# Designing an antibody against a putative pre-16S rRNA nuclease

Target, a putative pre-16S rRNA nuclease from a Flavobacteriales bacterium: MPGKLLAIDFGTKRTGFAITDDLQIIATALTTVPTHKVFEYIEELLLKEKISSFIVGFPKDLKGRNTNSTAHVSSFIKKLQKQYNNIPIFKIDERFTSKIAKQTILSSGVKKNIRKKKELVDKISATIILQSYLDLRH

Starting antibody Fv, with heavy chain (HC) and light chain (LC) each numbered sequentially: VH: EVQLQQSGTVLARPGASVKMSCEASGYDLARSRMHWLKKRPGQGLEWIGTIIPFNDFISYNQRFKGKAKLTAVTSTSTAYMELSSLTNEDSAVYYCTRRGREGPFSWALGYWGQGTTLTVSS VL: DIQMTQTTSSLSASLGDRVTISCRASQDIIGRLTWYQQKPDGTVKLLIYYSSKLQSGVPSRFSGSGSGTDYSLTISNLEQEDVANYFCQQSDISPLTFGGGTKLEIK

Folding the sequences together gives this model.
Amino acid sequence: MPGKLLAIDFGTKRTGFAITDDLQIIATALTTVPTHKVFEYIEELLLKEKISSFIVGFPKDLKGRNTNSTAHVSSFIKKLQKQYNNIPIFKIDERFTSKIAKQTILSSGVKKNIRKKKELVDKISATIILQSYLDLRH
Amino acid sequence: EVQLQQSGTVLARPGASVKMSCEASGYDLARSRMHWLKKRPGQGLEWIGTIIPFNDFISYNQRFKGKAKLTAVTSTSTAYMELSSLTNEDSAVYYCTRRGREGPFSWALGYWGQGTTLTVSS
Amino acid sequence: DIQMTQTTSSLSASLGDRVTISCRASQDIIGRLTWYQQKPDGTVKLLIYYSSKLQSGVPSRFSGSGSGTDYSLTISNLEQEDVANYFCQQSDISPLTFGGGTKLEIK
Repeated sequence: MPGKLLAIDFGTKRTGFAITDDLQIIATALTTVPTHKVFEYIEELLLKEKISSFIVGFPKDLKGRNTNSTAHVSSFIKKLQKQYNNIPIFKIDERFTSKIAKQTILSSGVKKNIRKKKELVDKISATIILQSYLDLRH
Repeated sequence: EVQLQQSGTVLARPGASVKMSCEASGYDLARSRMHWLKKRPGQGLEWIGTIIPFNDFISYNQRFKGKAKLTAVTSTSTAYMELSSLTNEDSAVYYCTRRGREGPFSWALGYWGQGTTLTVSS
Repeated sequence: DIQMTQTTSSLSASLGDRVTISCRASQDIIGRLTWYQQKPDGTVKLLIYYSSKLQSGVPSRFSGSGSGTDYSLTISNLEQEDVANYFCQQSDISPLTFGGGTKLEIK
């Protein structure tokens, strides 16, 4: 049984998650957590779900070069690998995913709580990362 | 109540293999992370590895890859650790442990087995 | 691997005293520090998790503090039953690593 894919949109303050079904067909937004709790959340999820791979958004600038955000994500990936060394990690170039997520939220309404808007952007970004991975596999 | 009951003292010769057990009660072994630790006299504890039976997740300290093998049989609620190619360096007390009831981390070790003493001598 | 250091290997104090046991990590472990008590009979009890949270059933005379790389266990109003070895553990990243311990004795 292949298990589910877990997409991670790692940020320095907040981290967004999305997950697939067991057949790895449908990408669904899961949650957003404060980044200092990211490993606690992953651990509790692993007790509930069979995760076959992590999918991590990997930021670059618009010219495909590494940025300061790349260094933070690279450090996160190294720790994720050490903590869960039996679960493969795949990277997805996310140069435009946050802009798409922001546009989606803006089209939905303007009188929403600002904090909830930021959390929603992170969840949509993780979903877009996961959908991008699924599209590349075909 | 959560209890971890470990198998008894083992005397072994160099080059042999040993399989020790940790019988869990008071919780579902399949859906909890278990850790194995090594304690030699005059040294601090060493983490050997961990297992989550439900997820088939097994991870080892690099120092114990190829030395230790972790398994579990959920129908009997028993975890096992096999040590192979024994040397005098493997003489130690070995513990199985589990997270406590409180706290969010499977890595804060609230429940401990009583320990299994392994002595390797020629 | 993250090295955990307890520079004091043994400590002697009187009943009623307040003692502090230190633990240093070789890198920031973001408060993922656990304190254990090992009695002379070998039994191990978790005292403090996440640097300062008291485990259920542990007397309030035990407390933990610290952040980053530097952490402390404080025992107030020492009692005879506190004779034990105290060691720290980081739980931030595998492999889990442990301090060498501090043996506490009552004069």

All structures and binding effects here are computed predictions rather than laboratory measurements.

## HC F105R

Problem: Does HC F105R damage the interface with the target?

Solution: No, predicted binding holds about level. The mutation trades an aromatic ring in CDR-H3 for a positive charge, but neither version docks reliably, so there are no contacts to interpret. The starting design remains the baseline.

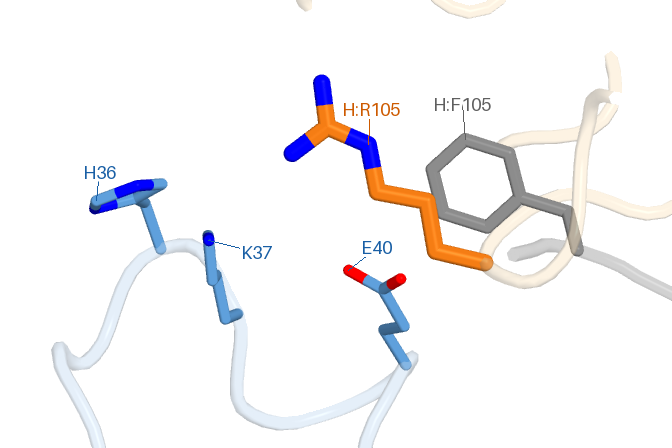
HC F105R near target H36, K37 and E40, with the old side chain gray, the new one orange and target residues blue. Only one of the repeated predictions is pictured each time, with dashes for its possible hydrogen bonds; some don't hold up in repeat predictions, and the text doesn't count them.

## HC I52M, F54W and F57I

Problem: After HC I52M, F54W and F57I, does binding go down?

Solution: Yes, it is predicted to fall. These mutations reshape the hydrophobic side chains of CDR-H2. Docking remains uncertain and no single mutation can be blamed. All three are dropped.

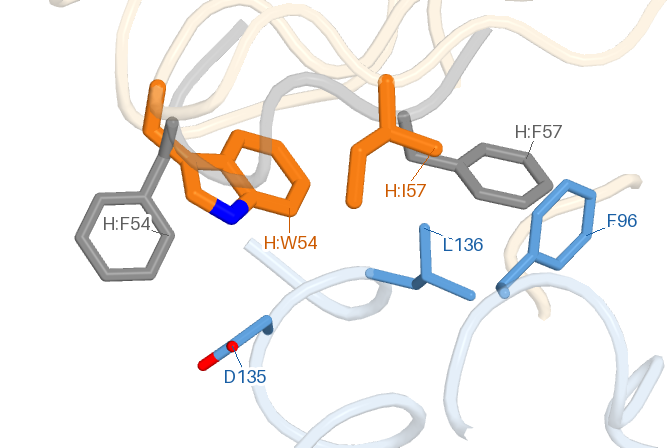
HC F54W and F57I near target F96, D135 and L136, with the old binder laid onto the new pose.

## HC I58K

Problem: What is the binding outcome of HC I58K?

Solution: A predicted reduction. Lysine puts a charge at a hydrophobic CDR-H2 position, but without a dependable pose the cause is unclear. The baseline keeps isoleucine.

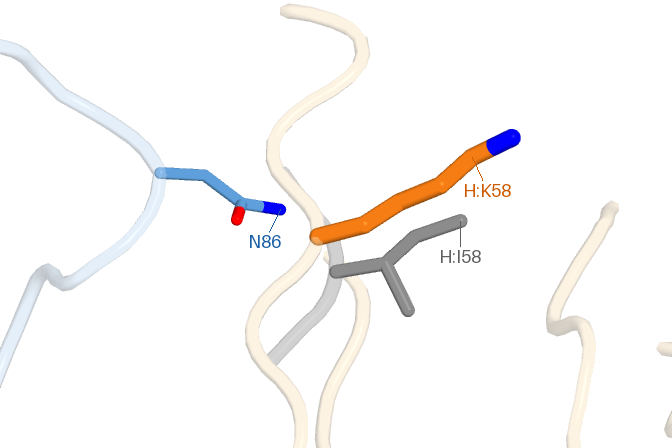
HC I58K beside target N86.

## HC F57K with LC Y50V and D92P

Problem: Is the candidate carrying HC F57K, LC Y50V and LC D92P the better binder?

Solution: No, it is predicted to be worse. It removes aromatic rings from CDR-H2 and CDR-L2 and puts a rigid proline in CDR-L3. Its placement on the target is still unresolved, and the baseline stands.

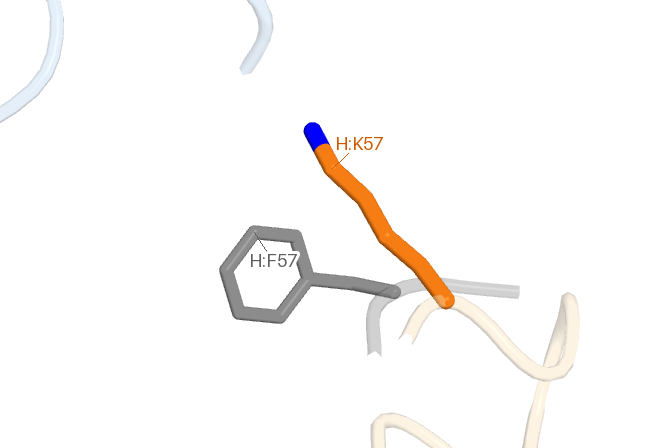
HC F57K, with the old binder laid onto the new pose and no target residue close enough to draw.

## LC D92G

Problem: Does LC D92G harm the interface?

Solution: Yes, binding likely suffers in the model. Glycine removes a negative charge and can loosen CDR-L3, though no trustworthy structure shows whether either matters. Aspartate stays.

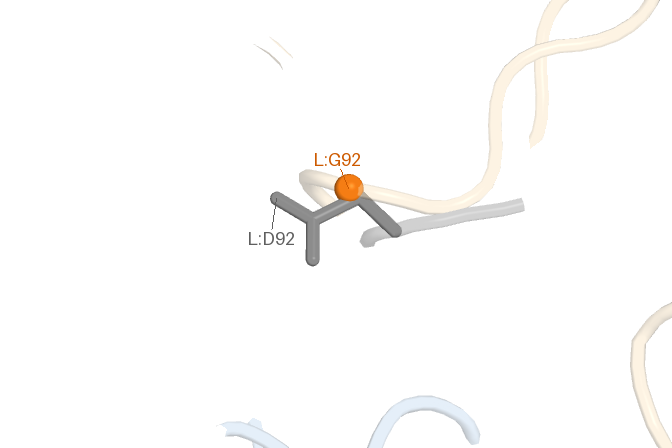
LC D92G, with the old binder laid onto the new pose and no target residue within drawing range.

## LC S94F

Problem: Does binding drop after LC S94F?

Solution: No, predicted binding rises sharply instead. With serine at this CDR-L3 position, the antibody has no settled placement. With phenylalanine it does: LC F94 rests against target Q83, a helix residue, and hydrogen-bonds to it through its own backbone.

Serine has a backbone too, so the ring is the likely difference. Its broad face can cover the glutamine side chain and may hold the loop in place. This candidate becomes the baseline.

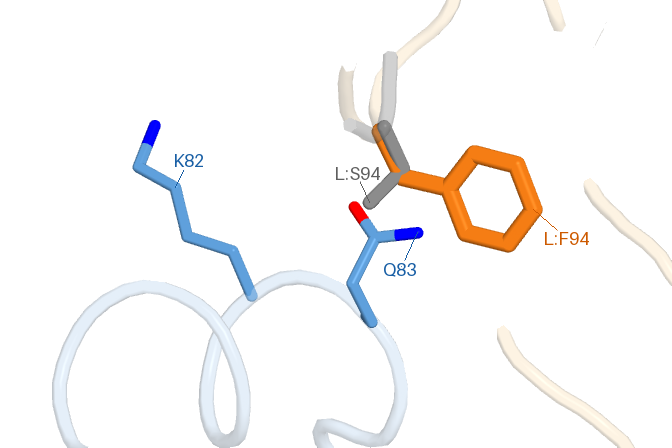
LC S94F beside target K82 and Q83.

## LC D92G on the S94F baseline

Problem: What does LC D92G do to binding with LC F94 present?

Solution: It causes a large predicted reduction. LC D92 forms a salt bridge with target K79, whereas glycine only grazes K79 and Q83. A new salt bridge between HC D56 and target K50 does not make up for the change. The target's lysine appears to favor an acidic partner, so aspartate stays.

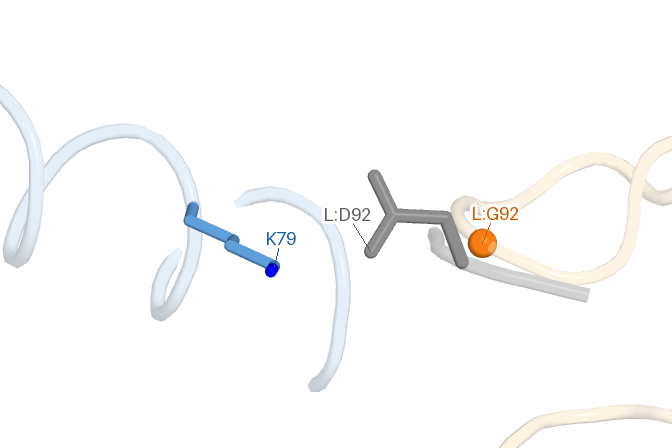
LC D92G beside target K79.

## HC R31H

Problem: Is the HC R31H candidate the better binder?

Solution: Yes, it is predicted to be better. At this CDR-H1 position, arginine and histidine both hydrogen-bond to the backbone of target L47, so the contacts do not explain the gain. A mostly neutral histidine may sit more comfortably near target K48 than a positive arginine does. HC H31 joins the baseline.

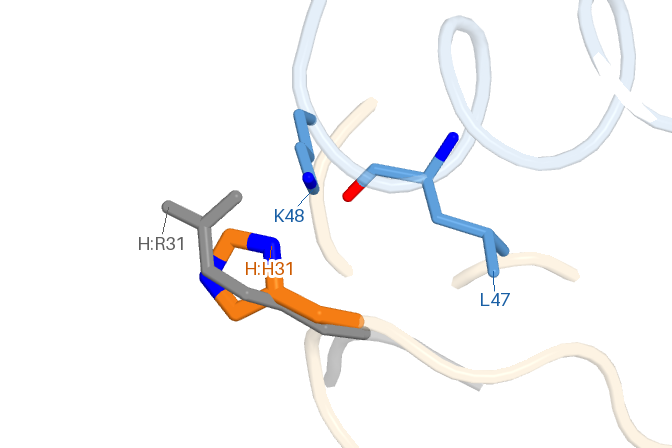
HC R31H beside target L47 and K48.

## HC F57V, E102G and P104E

Problem: Do HC F57V, E102G and P104E damage the interface?

Solution: No, predicted binding stays about the same. HC F57 lies against target loop residues Y84, N86 and I87, while the smaller valine reaches only I87. CDR-H3 positions 102 and 104 make no lasting contact before or after.

Nearby, HC F54 gains packing on target L47, and the HC D56 backbone bonds to target N86. HC S59 moves its hydrogen bond from target N85 to the Q83 backbone. These shifts may offset the lost ring. The baseline is unchanged.

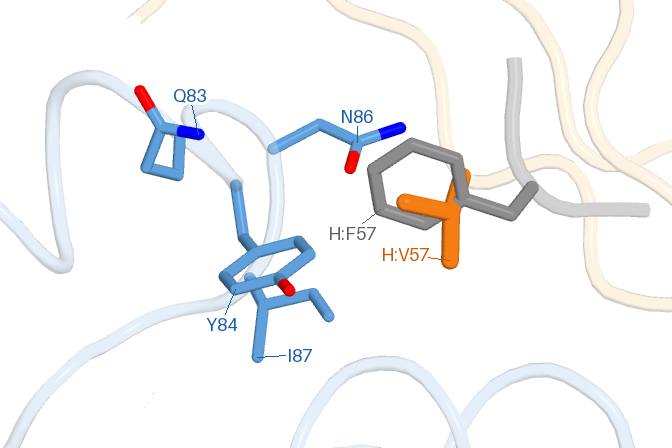
HC F57V among target Q83, Y84, N86 and I87.

## HC F57V, S59T and W107F

Problem: After HC F57V, S59T and W107F, does binding go down?

Solution: No, it stays roughly level in the prediction. Valine again keeps only target I87. HC T59 trades serine's hydrogen bond to target N85 for packing there and a bond to the Q83 backbone. In CDR-H3, HC F107 lies against target E43 as tryptophan does.

Elsewhere, CDR-H2 gains contacts with target L46 and N86. The LC loses its salt bridge to target K79 and its packing on K82, but also escapes a likely repulsion between LC R32 and K79. The changes seem to balance, and none is kept.

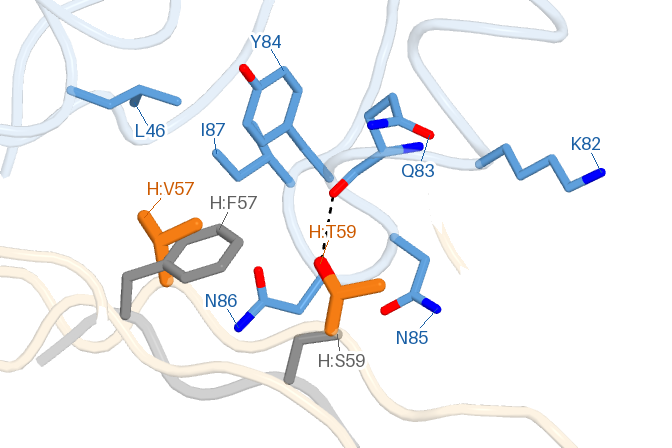
HC F57V and S59T near target L46 and K82 through I87.

## HC W107Q

Problem: What is the binding outcome of HC W107Q?

Solution: A steep predicted reduction. Glutamine replaces tryptophan's packing on target E43 with a hydrogen bond, and HC F105 loses its own packing on E43. An exposed hydrogen bond competes with water and may be poor payment for a lost ring. That fits the tolerance of phenylalanine in the previous candidate. Tryptophan stays.

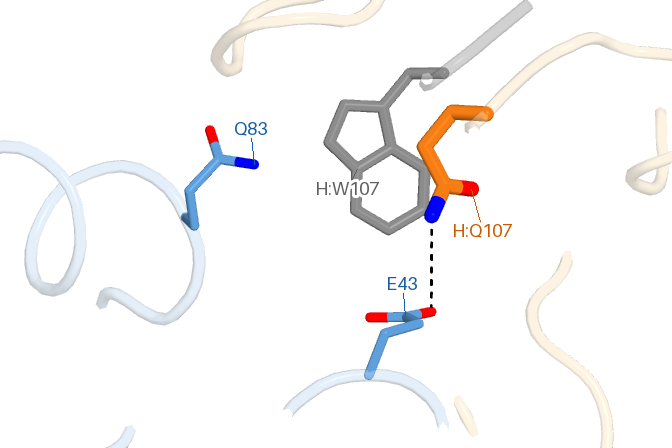
HC W107Q near target E43 and Q83.

## HC N55Q, S59K and F105K

Problem: Is the candidate with HC N55Q, S59K and F105K the better binder?

Solution: Yes, the prediction improves. HC N55 hydrogen-bonds to the backbone of target L46 and E49. The longer glutamine instead packs on L46 and bonds to the I51 backbone, while still resting on K50. HC K59 keeps the bond to target N85 and also reaches the K82 backbone. HC K105 gives up phenylalanine's packing on target F39, E40 and E43 and finds no stable partner.

Target K50 gains packing from HC F54 and a salt bridge from HC D56, and HC R99 settles against target L47. HC F57 loses target I87, and LC I93 loses target K79. The closer hold around K50 may drive the gain, but no mutation is tested alone. All three enter the baseline.

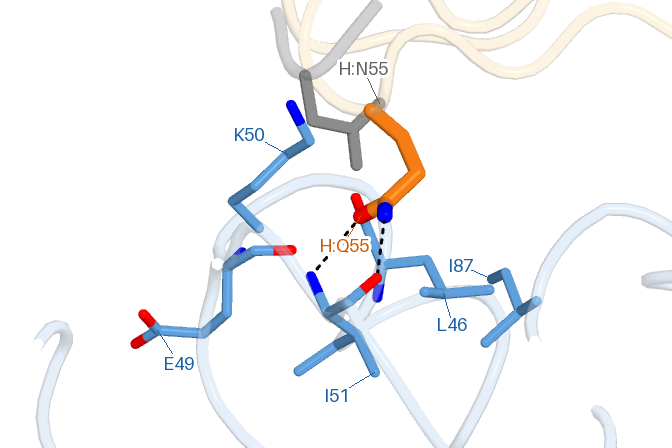
HC N55Q among target L46, E49, K50, I51 and I87.

## HC F57V

Problem: Does HC F57V alone damage the interface?

Solution: Yes, binding is expected to suffer. Phenylalanine covers target Y84 and N86, while valine scarcely reaches N86, and LC I93 regaining target K79 does not compensate. Valine seems too short here. Its earlier neutral results come with other mutations, on a baseline where it can still reach target I87. HC F57 stays.

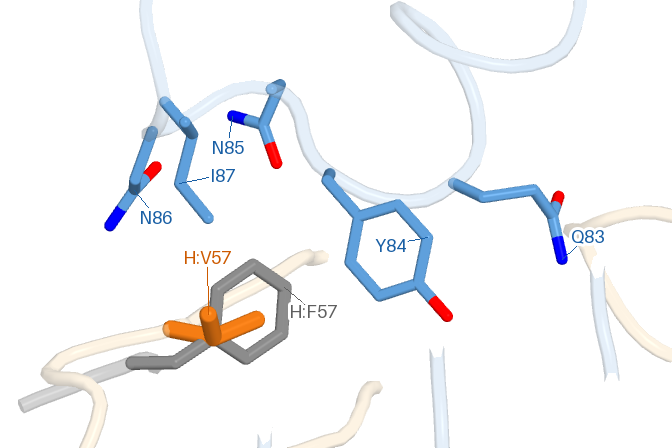
HC F57V near target Q83 through I87.

## HC Q55N, K59S and W107Q

Problem: After HC Q55N, K59S and W107Q, does binding go down?

Solution: Yes, predicted binding falls a long way. HC N55 bonds to the backbone of target L46, E49 and I51 but no longer packs on L46. HC S59 keeps target N85 and loses K82, while HC Q107 hardly meets target E43.

Contacts from HC R99 to target L47, HC S106 to E44 and LC R32 to H36 disappear. HC F57 regains target I87, and LC Y50 bonds to target E40. W107Q is a plausible cause given its earlier result, but the two reversions may contribute. The baseline stands.

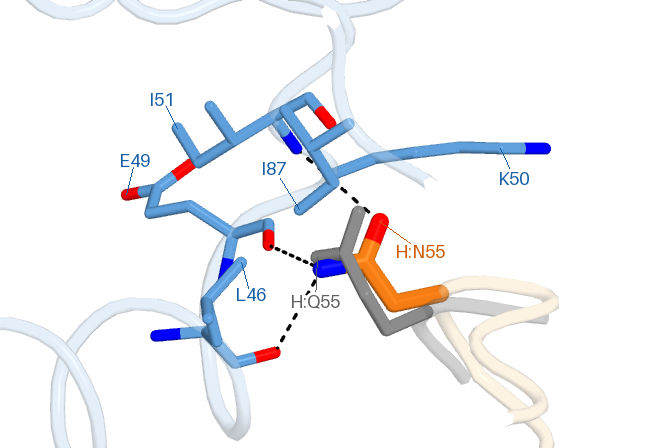
HC Q55N among target L46, E49, K50, I51 and I87.

## What this target wants from a binder

The best design carries LC S94F and HC R31H, N55Q, S59K and F105K. It has a confidently modelled interface and far better predicted binding than the start.

Final sequence: VH: EVQLQQSGTVLARPGASVKMSCEASGYDLAHSRMHWLKKRPGQGLEWIGTIIPFQDFIKYNQRFKGKAKLTAVTSTSTAYMELSSLTNEDSAVYYCTRRGREGPKSWALGYWGQGTTLTVSS VL: DIQMTQTTSSLSASLGDRVTISCRASQDIIGRLTWYQQKPDGTVKLLIYYSSKLQSGVPSRFSGSGSGTDYSLTISNLEQEDVANYFCQQSDIFPLTFGGGTKLEIK

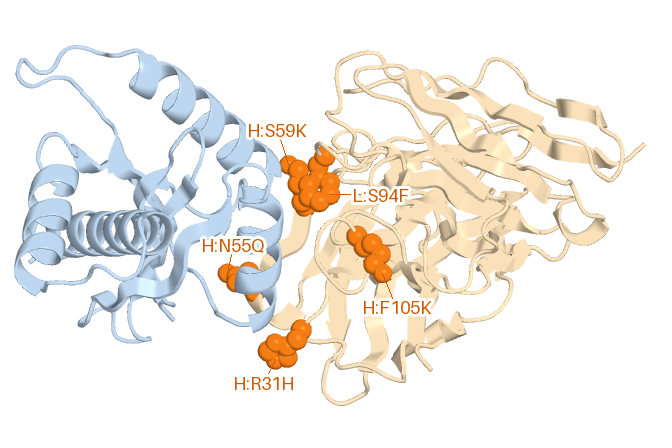
The final complex, with the target pale blue, the binder pale orange and side chains that differ from the start as orange spheres.

The predictions favor aromatic rings at LC 94 against target Q83, HC 107 against target E43, and HC 57 against target Y84 and N86. They also favor an acid at LC 92 facing target K79, and histidine over arginine at HC 31 beside target L47.

The modelled interface pairs further opposite charges: HC R33 with target E43, HC R99 with target E44, and HC D56 with target K50. Long polar side chains at HC 55 and 59 reach the target's backbone, though they are favored only as a set with HC K105.

The predictions argue against glycine at LC 92, glutamine at HC 107 and valine alone at HC 57. On this surface, a new hydrogen bond appears to be no sure substitute for aromatic packing.